# Fitting an antibody to the helices and loop of an aldolase

A lone tryptophan sits among leucines on a helix of the target, an aldolase from the Rhizobium/Agrobacterium group (the sequence may be one domain of it). Charged helical residues and a short loop surround this oily patch. The binder is an antibody Fv.

Target sequence: MYALRERGRALEDKFAYDQSFQFRAEARRNKLMGLWAASLLGVADADGYVQDLVSFTLDDKTLHDIATKLRHDFDAAGIAVTDEQLQAKMHDLLIEVVKEMQTA

Starting design: VH: QVQLVQSGAEVKKPGASVKVSCKASGYLSPNDFINWMRQAPGQGLEWMGWIDPSIGLTTYADKFQGRVTFTLDTSISTAYMELSRLRSDDTAVYYCARAHVSEKNPPSLIKIWGQGTLVTVSS VL: DVVMTQSPLSLPVTLGQPASISCRSSQSLVQRYGKNNLHWYLQKPGQSPQLLIYLVSNRASGVPDRFSGSGSGTDFTLKISRVEAEDVGVYYCMQLSYSPYTFGQGTKLEIK

Structure prediction before any mutation:
């Protein structure tokens, strides 16, 4: 727990300092979340699902949290992903995206 | 580059179970899936399902539902496939393969394959 | 399940000549927002399958430009412009548009 939290905190400090970096990292993470979810949901049009998910998170009037949309879609499909698993996946993918952006 | 190394060949009797291991030689990232396929002698490839290495979530092809279990030991970067109630027609080479999830590729682009594990089921 | 049907199943070819392999799906792989999720693998004798072509027409890293893929919907084709001895093996198409993922039966390419 400490090692993970310490690593996460260092990346969060860079994240908060550079708002352009933060925006790009979260956008990439959300796209990867969509691709992951499309695989679980058996969505025939994975690219279409990702595009709808991205558009949904950019809409100011309804929903700002990708996790809420994913929870709705998983529940509707009977996919047993817990809230803890979903948050863990979002965190793991954000860390990976930030690592890739820093080494690129 | 990630490499997948599978456990050695096995000989089993009908009704037994087999557990095949698949060890990743490098870091197995949360944006990958481990797929399992099999190939009976002289036959084509058959997809069995996949496991998500970061959270252990699984999908099984209907044909194998109830007989196959995918598991993961993240501490040693090793995925396992266990097939129970073996029959002679389960004789096959079993493959694990890594699917790379990327914003540029489909979430199930399967590129890196293990060397295969022969499982022979005979009376 | 989506059935993938390859033809021919056996393909003897003279060295240096072109080869063509057909793959047909039982339902369209065209997706409204994405590409056809159709891939080609080569399994050389005694080896694991290796990726040749992904998303219909993209060559995987290290694959020679004599390999090309085309098609859309239900009909897909792998072409080898000039067959070499190292091309011997079994070619599979695989669709990832629908779960369960399915392979064609395989096309065994042999040198005459």
């Amino acid at each position: 727990m400490y090692a993970l939290r310490e690593r996460g905190r260092a990346l969060e400090d860079k994240f908060a300092y550079d708002q352009s970096f933060q925006f790009r990292a979260e956008a990439r993470r959300n796209k990867l979340m969509g691709l992951w979810a499309a695989s679980l949901l058996g969505v025939a049009d994975a690219d279409g699902y990702v595009q709808d998910l991205v558009s949904f998170t950019l809409d100011d009037k309804t929903l700002h949290d990708i996790a809420t949309k994913l929870r709705h879609d998983f529940d509707a499909a009977g996919i047993a992903v817990t809230d803890e698993q979903l948050q863990a996946k979002m965190h793991d993918l954000l860390i990976e995206v930030v690592k890739e952006m820093q080494t690129a | 580059q990630v490499q997948l190394v599978q456990s050695g060949a096995e000989v089993k009797k009908p009704g037994a179970s087999v557990k095949v291991s698949c060890k990743a030689s490098g870091y197995l990232s949360p944006n990958d899936f481990i797929n399992w396929m099999r190939q009976a002698p002289g036959q084509g490839l058959e997809w069995m399902g996949w496991i998500d290495p970061s959270i252990g979530l699984t999908t099984y092809a209907d044909k194998f539902q109830g007989r196959v279990t995918f598991t993961l030991d993240t501490s040693i970067s090793t995925a396992y496939m266990e097939l129970s109630r073996l029959r002679s027609d389960d004789t096959a080479v079993y493959y694990c393969a890594r699917a790379h999830v990327s914003e540029k590729n489909p979430p199930s682009l399967i590129k890196i394959w293990g060397q295969g594990t022969l499982v022979t089921v005979s009376s | 399940d989506v059935v993938m049907t390859q033809s021919p199943l056996s393909l003897p070819v003279t060295l240096g000549q072109p080869a063509s392999i057909s793959c047909r799906s039982s339902q369209s792989l065209v997706q409204r927002y994405g590409k056809n999720n159709l891939h080609w693998y080569l399994q050389k004798p005694g080896q694991s399958p290796q990726l040749l072509i992904y998303l219909v027409s993209n060559r995987a890293s290290g694959v020679p430009d004599r390999f090309s893929g085309s098609g859309s919907g239900t009909d897909f084709t792998l072409k080898i412009s000039r067959v070499e001895a190292e091309d011997v093996g079994v070619y599979y198409c695989m669709q990832l548009s629908y779960s369960p993922y399915t392979f064609g039966q395989g096309t065994k390419l042999e040198i005459k």

All structures and binding effects here are computed rather than measured, and may be mistaken.

Binder residues are marked heavy or light and numbered sequentially along each chain; unmarked residues are the target's. Each candidate is compared with the parent sequence, the best design so far.

## Around W36 and K89

Problem 1. Heavy S54 hydrogen-bonds to K89. What does S to K at position 54 do?

Solution. The mutation is predicted to weaken binding. No reliable pose emerges, but a long, positive side chain may crowd and repel K89.

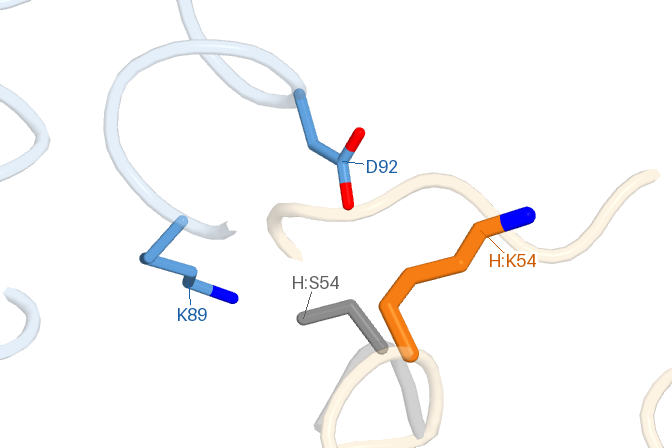
Heavy S to K at position 54 near K89 and D92, with the old side chain gray, the new one orange and target residues blue. The close-ups each come from a single predicted structure, whose polar contacts are dashed; the text counts only contacts that most of the models share.

Problem 2. Heavy V101 rests against L35. How does V to Y at position 101 fare?

Solution. It comes out ahead in the prediction and joins the parent sequence. Tyrosine contacts L32, L35 and W36 and hydrogen-bonds to K89. Its ring probably covers the hydrophobic patch more fully than valine can.

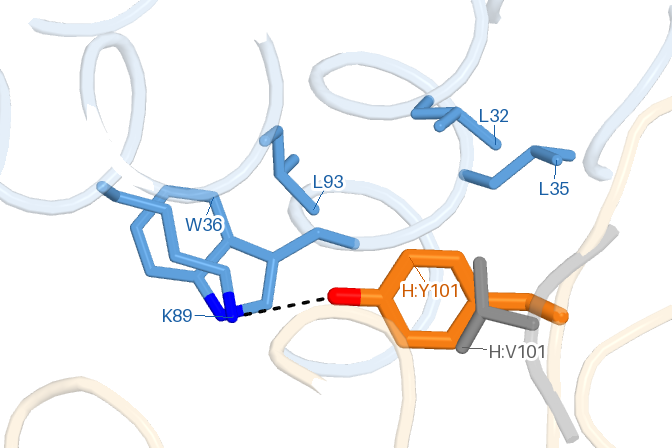
Heavy V to Y at position 101, with L32, L35, W36 and K89.

Problem 3. Heavy Y101 covers that patch, heavy S102 grazes L32 and L35, and light Y33 lies along V43, D45, G48 and Y49, hydrogen-bonding to D52. What follows from heavy Y to W at position 101, heavy S to Y at position 102 and light Y to F at position 33?

Solution. The candidate is predicted to bind far worse. Heavy Y102 gains a hydrogen bond to E100, but heavy W101 makes none to K89, nor light F33 to D52. The lost bonds or crowding by adjacent large rings could contribute.

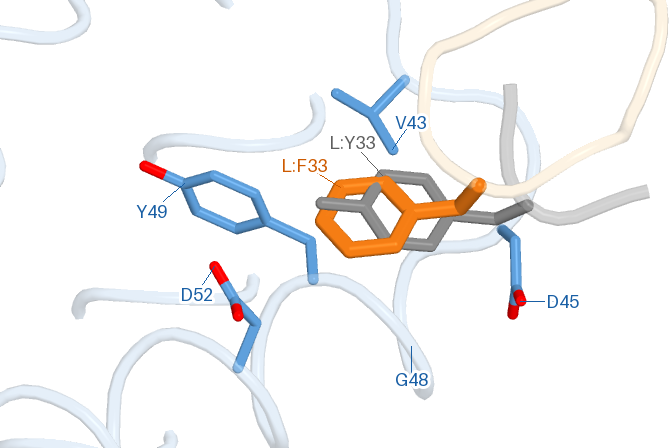
Light Y to F at position 33, with V43, D45, G48, Y49 and D52.

Problem 4. Heavy P30 touches D92 and E96 and bonds to K89 through its backbone; heavy I55 touches W36, A88 and K89. What if the heavy chain takes P to K at position 30, I to F at position 55 and, over the patch, Y to I at position 101?

Solution. Together they are expected to hurt greatly. Without a dependable pose, contacts cannot explain why.

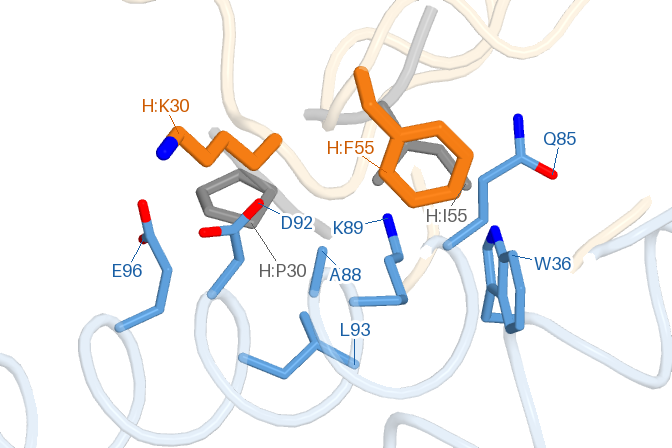
Heavy I to F at position 55 and P to K at position 30, near W36, K89, D92 and E96.

## The loop around A44 and its neighbors

Problem 5. Light S97 only brushes G42. What comes of S to H at position 97?

Solution. Predicted binding is about unchanged, so the parent sequence keeps serine. Histidine touches A44 and hydrogen-bonds to its backbone, while light R32 gains a salt bridge with D52. Light Y33 loses contact with V43 and D45, perhaps cancelling the gains.

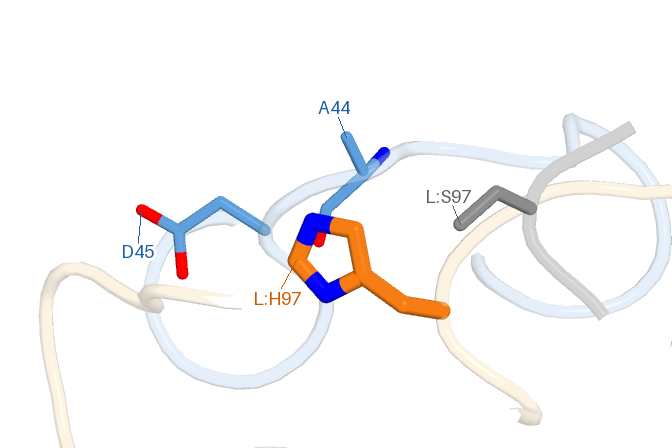
Light S to H at position 97 beside A44 and D45.

Problem 6. Heavy P107 has no consistent contact with the target. How does P to Y at position 107 compare?

Solution. The mutation is computed to be favorable and is carried forward. Tyrosine reaches A46, plausibly adding buried surface, though removing proline may also relax the binder's loop. Elsewhere, heavy S54 switches its hydrogen bond from K89 to D92.

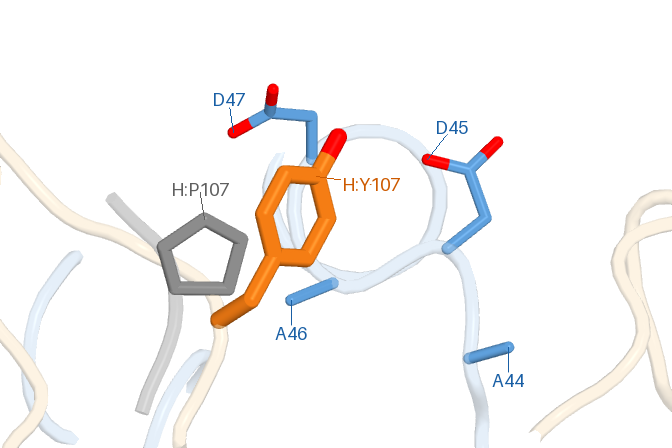
Heavy P to Y at position 107, with A44 through D47.

Problem 7. Heavy S54, heavy Y101 and light Y33 hydrogen-bond to D92, K89 and D52, respectively. What happens with heavy S to D at position 54, heavy Y to K at position 101 and light Y to W at position 33?

Solution. This candidate comes out far behind in the prediction, and its pose is uncertain. Aspartate beside D92 and lysine on an oily patch are both plausible liabilities.

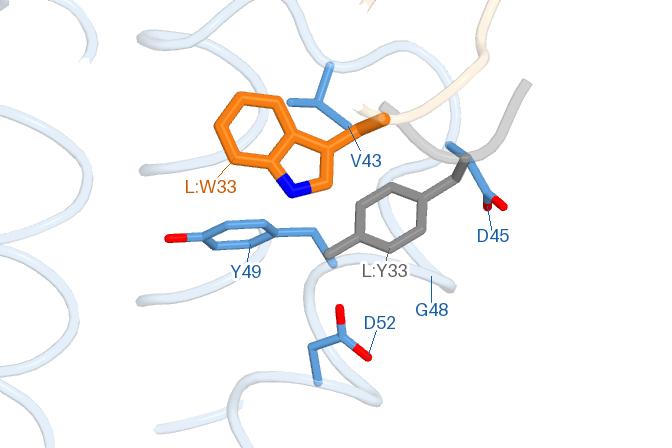
Light Y to W at position 33, overlaid on the parent sequence's pose near D45, Y49 and D52.

Problem 8. Heavy Y27 hydrogen-bonds to E96, heavy S54 bonds to D92, and heavy Y107 touches A46. What about Y to V at position 27, S to Y at position 54 and Y to D at position 107?

Solution. Binding is predicted to weaken sharply. No trustworthy structure results, and the loss cannot be assigned to one mutation.

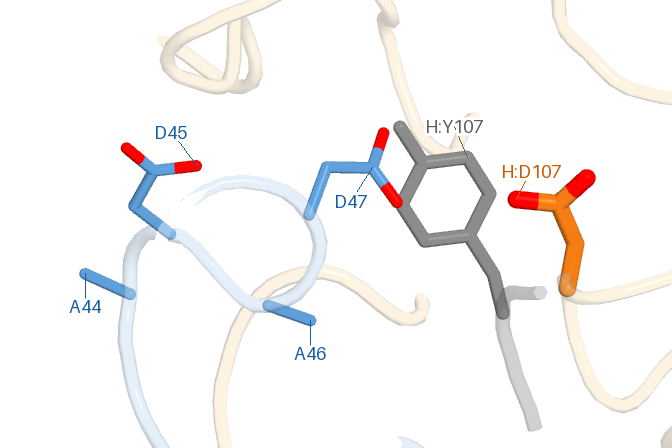
Heavy Y to D at position 107, with A44 through D47.

## From R28 across the helix to the loop

Problem 9. Heavy E103 forms salt bridges with R28 and K31. What is the effect of E to W at position 103?

Solution. It is computed to be strongly unfavorable. Tryptophan still lies against R28 and hydrogen-bonds to E100, but both salt bridges vanish. This basic corner apparently prefers a negative charge to bulk.

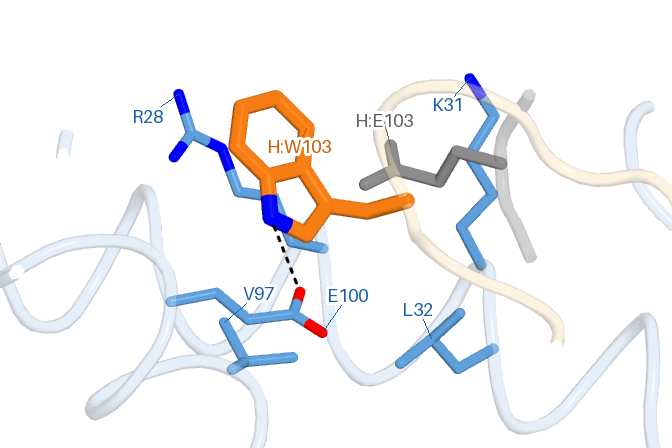
Heavy E to W at position 103 among R28, K31 and E100.

Problem 10. Heavy S54 meets K89 and D92, heavy S102 skims L32 and L35, and heavy P106 rests on L35 and D47. How do S to M at position 54, S to G at position 102 and P to N at position 106 fare together?

Solution. Much worse binding is predicted, with no settled pose. Adding glycine and removing proline might loosen heavy CDR-H3, but that is conjecture.

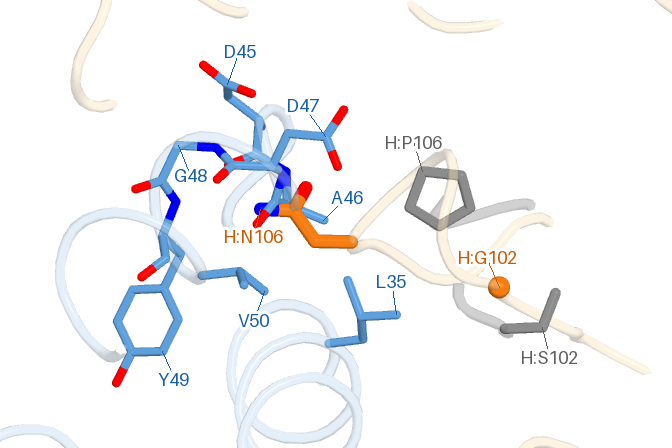
Heavy P to N at position 106 and S to G at position 102, overlaid on the parent sequence's pose near L35 and D47.

Problem 11. Heavy Y101 contacts L35 and W36 and hydrogen-bonds to K89. What does Y to I at position 101 do alone?

Solution. It is expected to hurt. Isoleucine touches only L35, as valine does. Hydrophobicity seems insufficient without the reach to meet W36.

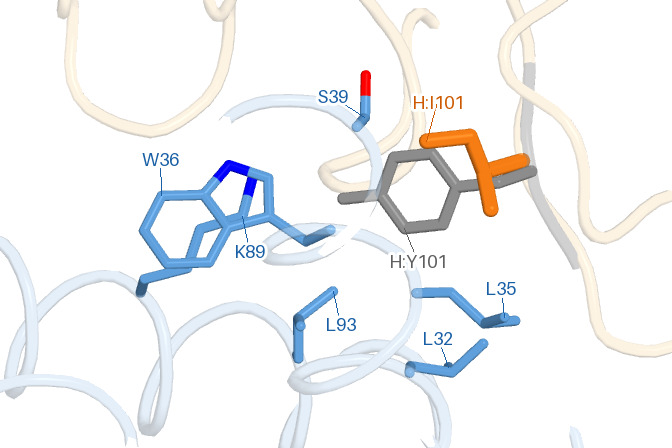
Heavy Y to I at position 101, with L32, L35, W36 and K89.

Problem 12. Light N37 sits against A44. Where does N to W at position 37 leave the design?

Solution. The candidate comes out behind in the prediction. Tryptophan contacts A44 and D45 and bonds to the A44 backbone, but light K35 loses its salt bridge with D45, and heavy Y107 leaves A46. The large ring probably displaces useful neighbors.

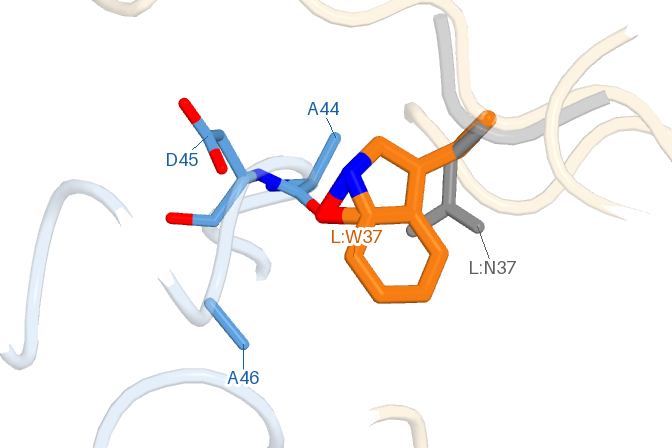
Light N to W at position 37 near A44, D45 and A46, with the parent binder overlaid on the new pose.

Problem 13. Heavy E103 pairs with R28 and K31. What follows from E to Q at position 103?

Solution. The mutation is predicted to weaken binding. Glutamine still touches R28 but forms neither salt bridge. Because its size nearly matches glutamate's, the comparison points to charge.

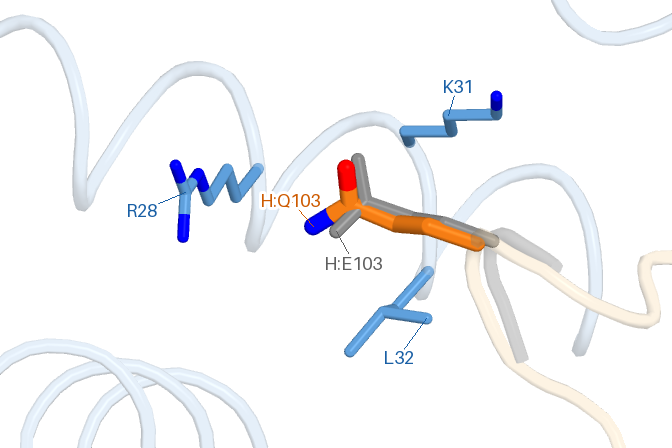
Heavy E to Q at position 103 beside R28, K31 and L32.

## The hydrophobic patch and its polar rim

Problem 14. Heavy F33 contacts W36, S39 and L40, heavy Y107 meets A46, and light L55 meets A44. What results from heavy F to V at position 33, heavy Y to W at position 107 and light L to E at position 55?

Solution. The combination is computed to be highly unfavorable, and its placement is unclear. Valine may leave W36 less covered, while glutamate may suit the acidic loop poorly.

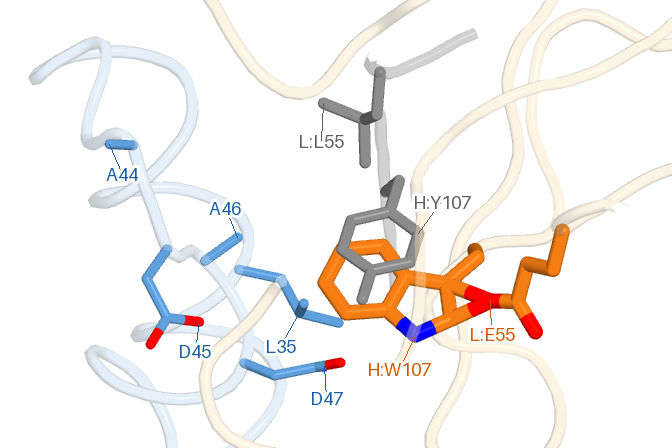
Heavy Y to W at position 107 and light L to E at position 55, with L35 and A44 through D47.

Problem 15. Heavy P30 meets K89, D92 and E96, heavy D52 hydrogen-bonds to W36 and forms a salt bridge with K89, and heavy S108 grazes S39. What about P to L at position 30, D to L at position 52 and S to G at position 108?

Solution. This candidate is predicted to bind far worse, with no reliable pose. Leucine cannot reproduce the polar bonds of heavy D52, though its share of the loss is unknown.

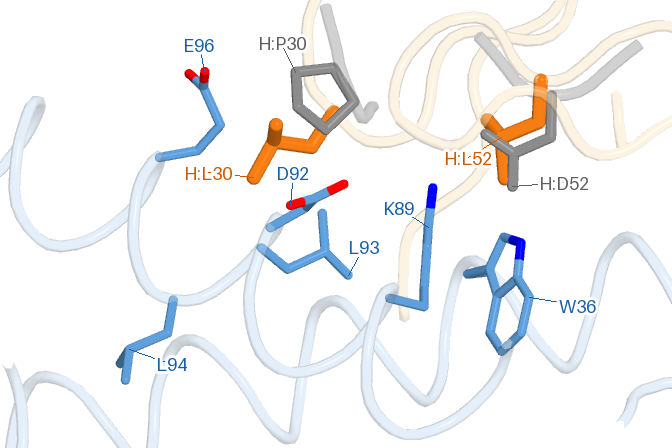
Heavy P to L at position 30 and D to L at position 52, overlaid on the parent sequence's pose near W36, K89 and E96.

Problem 16. Heavy P106 lies against L35 and D47. How does P to H at position 106 compare?

Solution. The change is expected to hurt. Histidine hydrogen-bonds to D47 but gives up L35, and the salt bridge from light K35 to D45 disappears. Proline's compact, rigid shape may be worth more than the added bond.

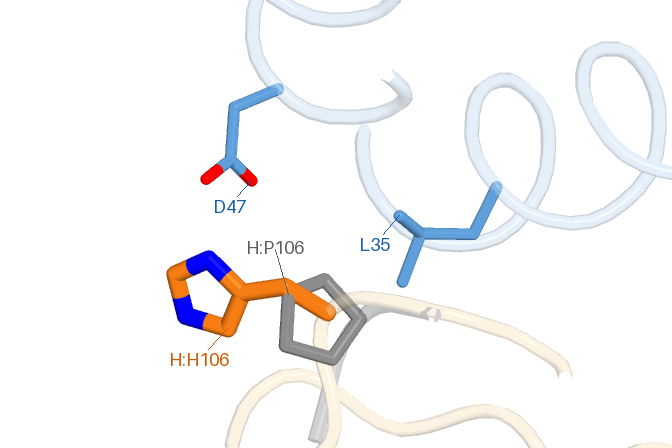
Heavy P to H at position 106, with L35 and D47.

Problem 17. Heavy Y101 contacts L35, W36 and K89, light Q31 brushes G42, and light P100 has no lasting target contact. What happens with heavy Y to F at position 101, light Q to D at position 31 and light P to L at position 100?

Solution. They are predicted to strengthen binding, and all three are kept. Heavy F101 covers L32, L35 and W36 without bonding to K89, which heavy S54 now engages again. Light D31 hydrogen-bonds to the backbone of A44 and D45, while light L100 still makes no steady contact. The loop bonds may help, but no candidate isolates them.

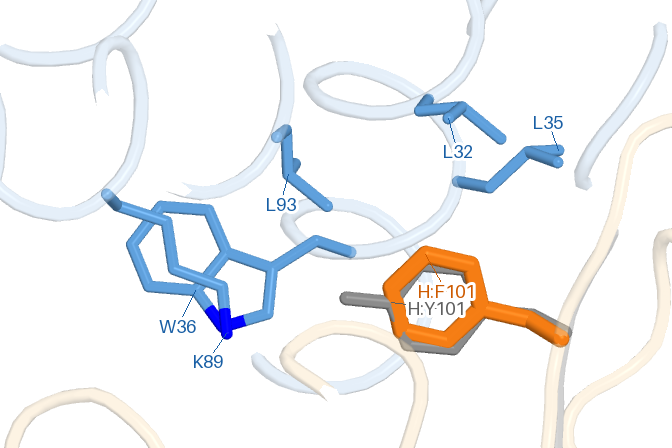
Heavy Y to F at position 101, with L32, L35, W36 and K89.

## The whole interface

Candidate 17 is the best overall, with a confidently modelled interface and far better predicted binding than the start. It carries heavy F101, heavy Y107, light D31 and light L100.

Final design: VH: QVQLVQSGAEVKKPGASVKVSCKASGYLSPNDFINWMRQAPGQGLEWMGWIDPSIGLTTYADKFQGRVTFTLDTSISTAYMELSRLRSDDTAVYYCARAHFSEKNPYSLIKIWGQGTLVTVSS VL: DVVMTQSPLSLPVTLGQPASISCRSSQSLVDRYGKNNLHWYLQKPGQSPQLLIYLVSNRASGVPDRFSGSGSGTDFTLKISRVEAEDVGVYYCMQLSYSLYTFGQGTKLEIK

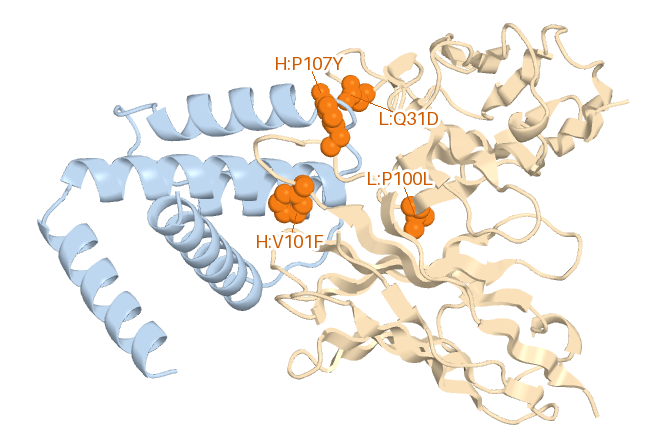
The final complex, with the target pale blue, the binder pale orange and side chains that differ from the start as orange spheres.

The predictions favor tyrosine or phenylalanine at heavy 101 over L35 and W36, a negative charge at heavy 103 facing R28, proline at heavy 106 and tyrosine at heavy 107 against A46. Near K89, they favor a small polar residue at heavy 54.

Evidence from combined mutations is less direct. It supports keeping heavy F33 and heavy D52 at W36, light Y33 at the target's D52, and light D31 along the loop backbone.

The predictions argue against lysine at heavy 54, a branched aliphatic residue at heavy 101, a neutral residue at heavy 103 and a bulky ring at light 37. An extra hydrogen bond is not expected to pay when it costs established packing or salt bridges.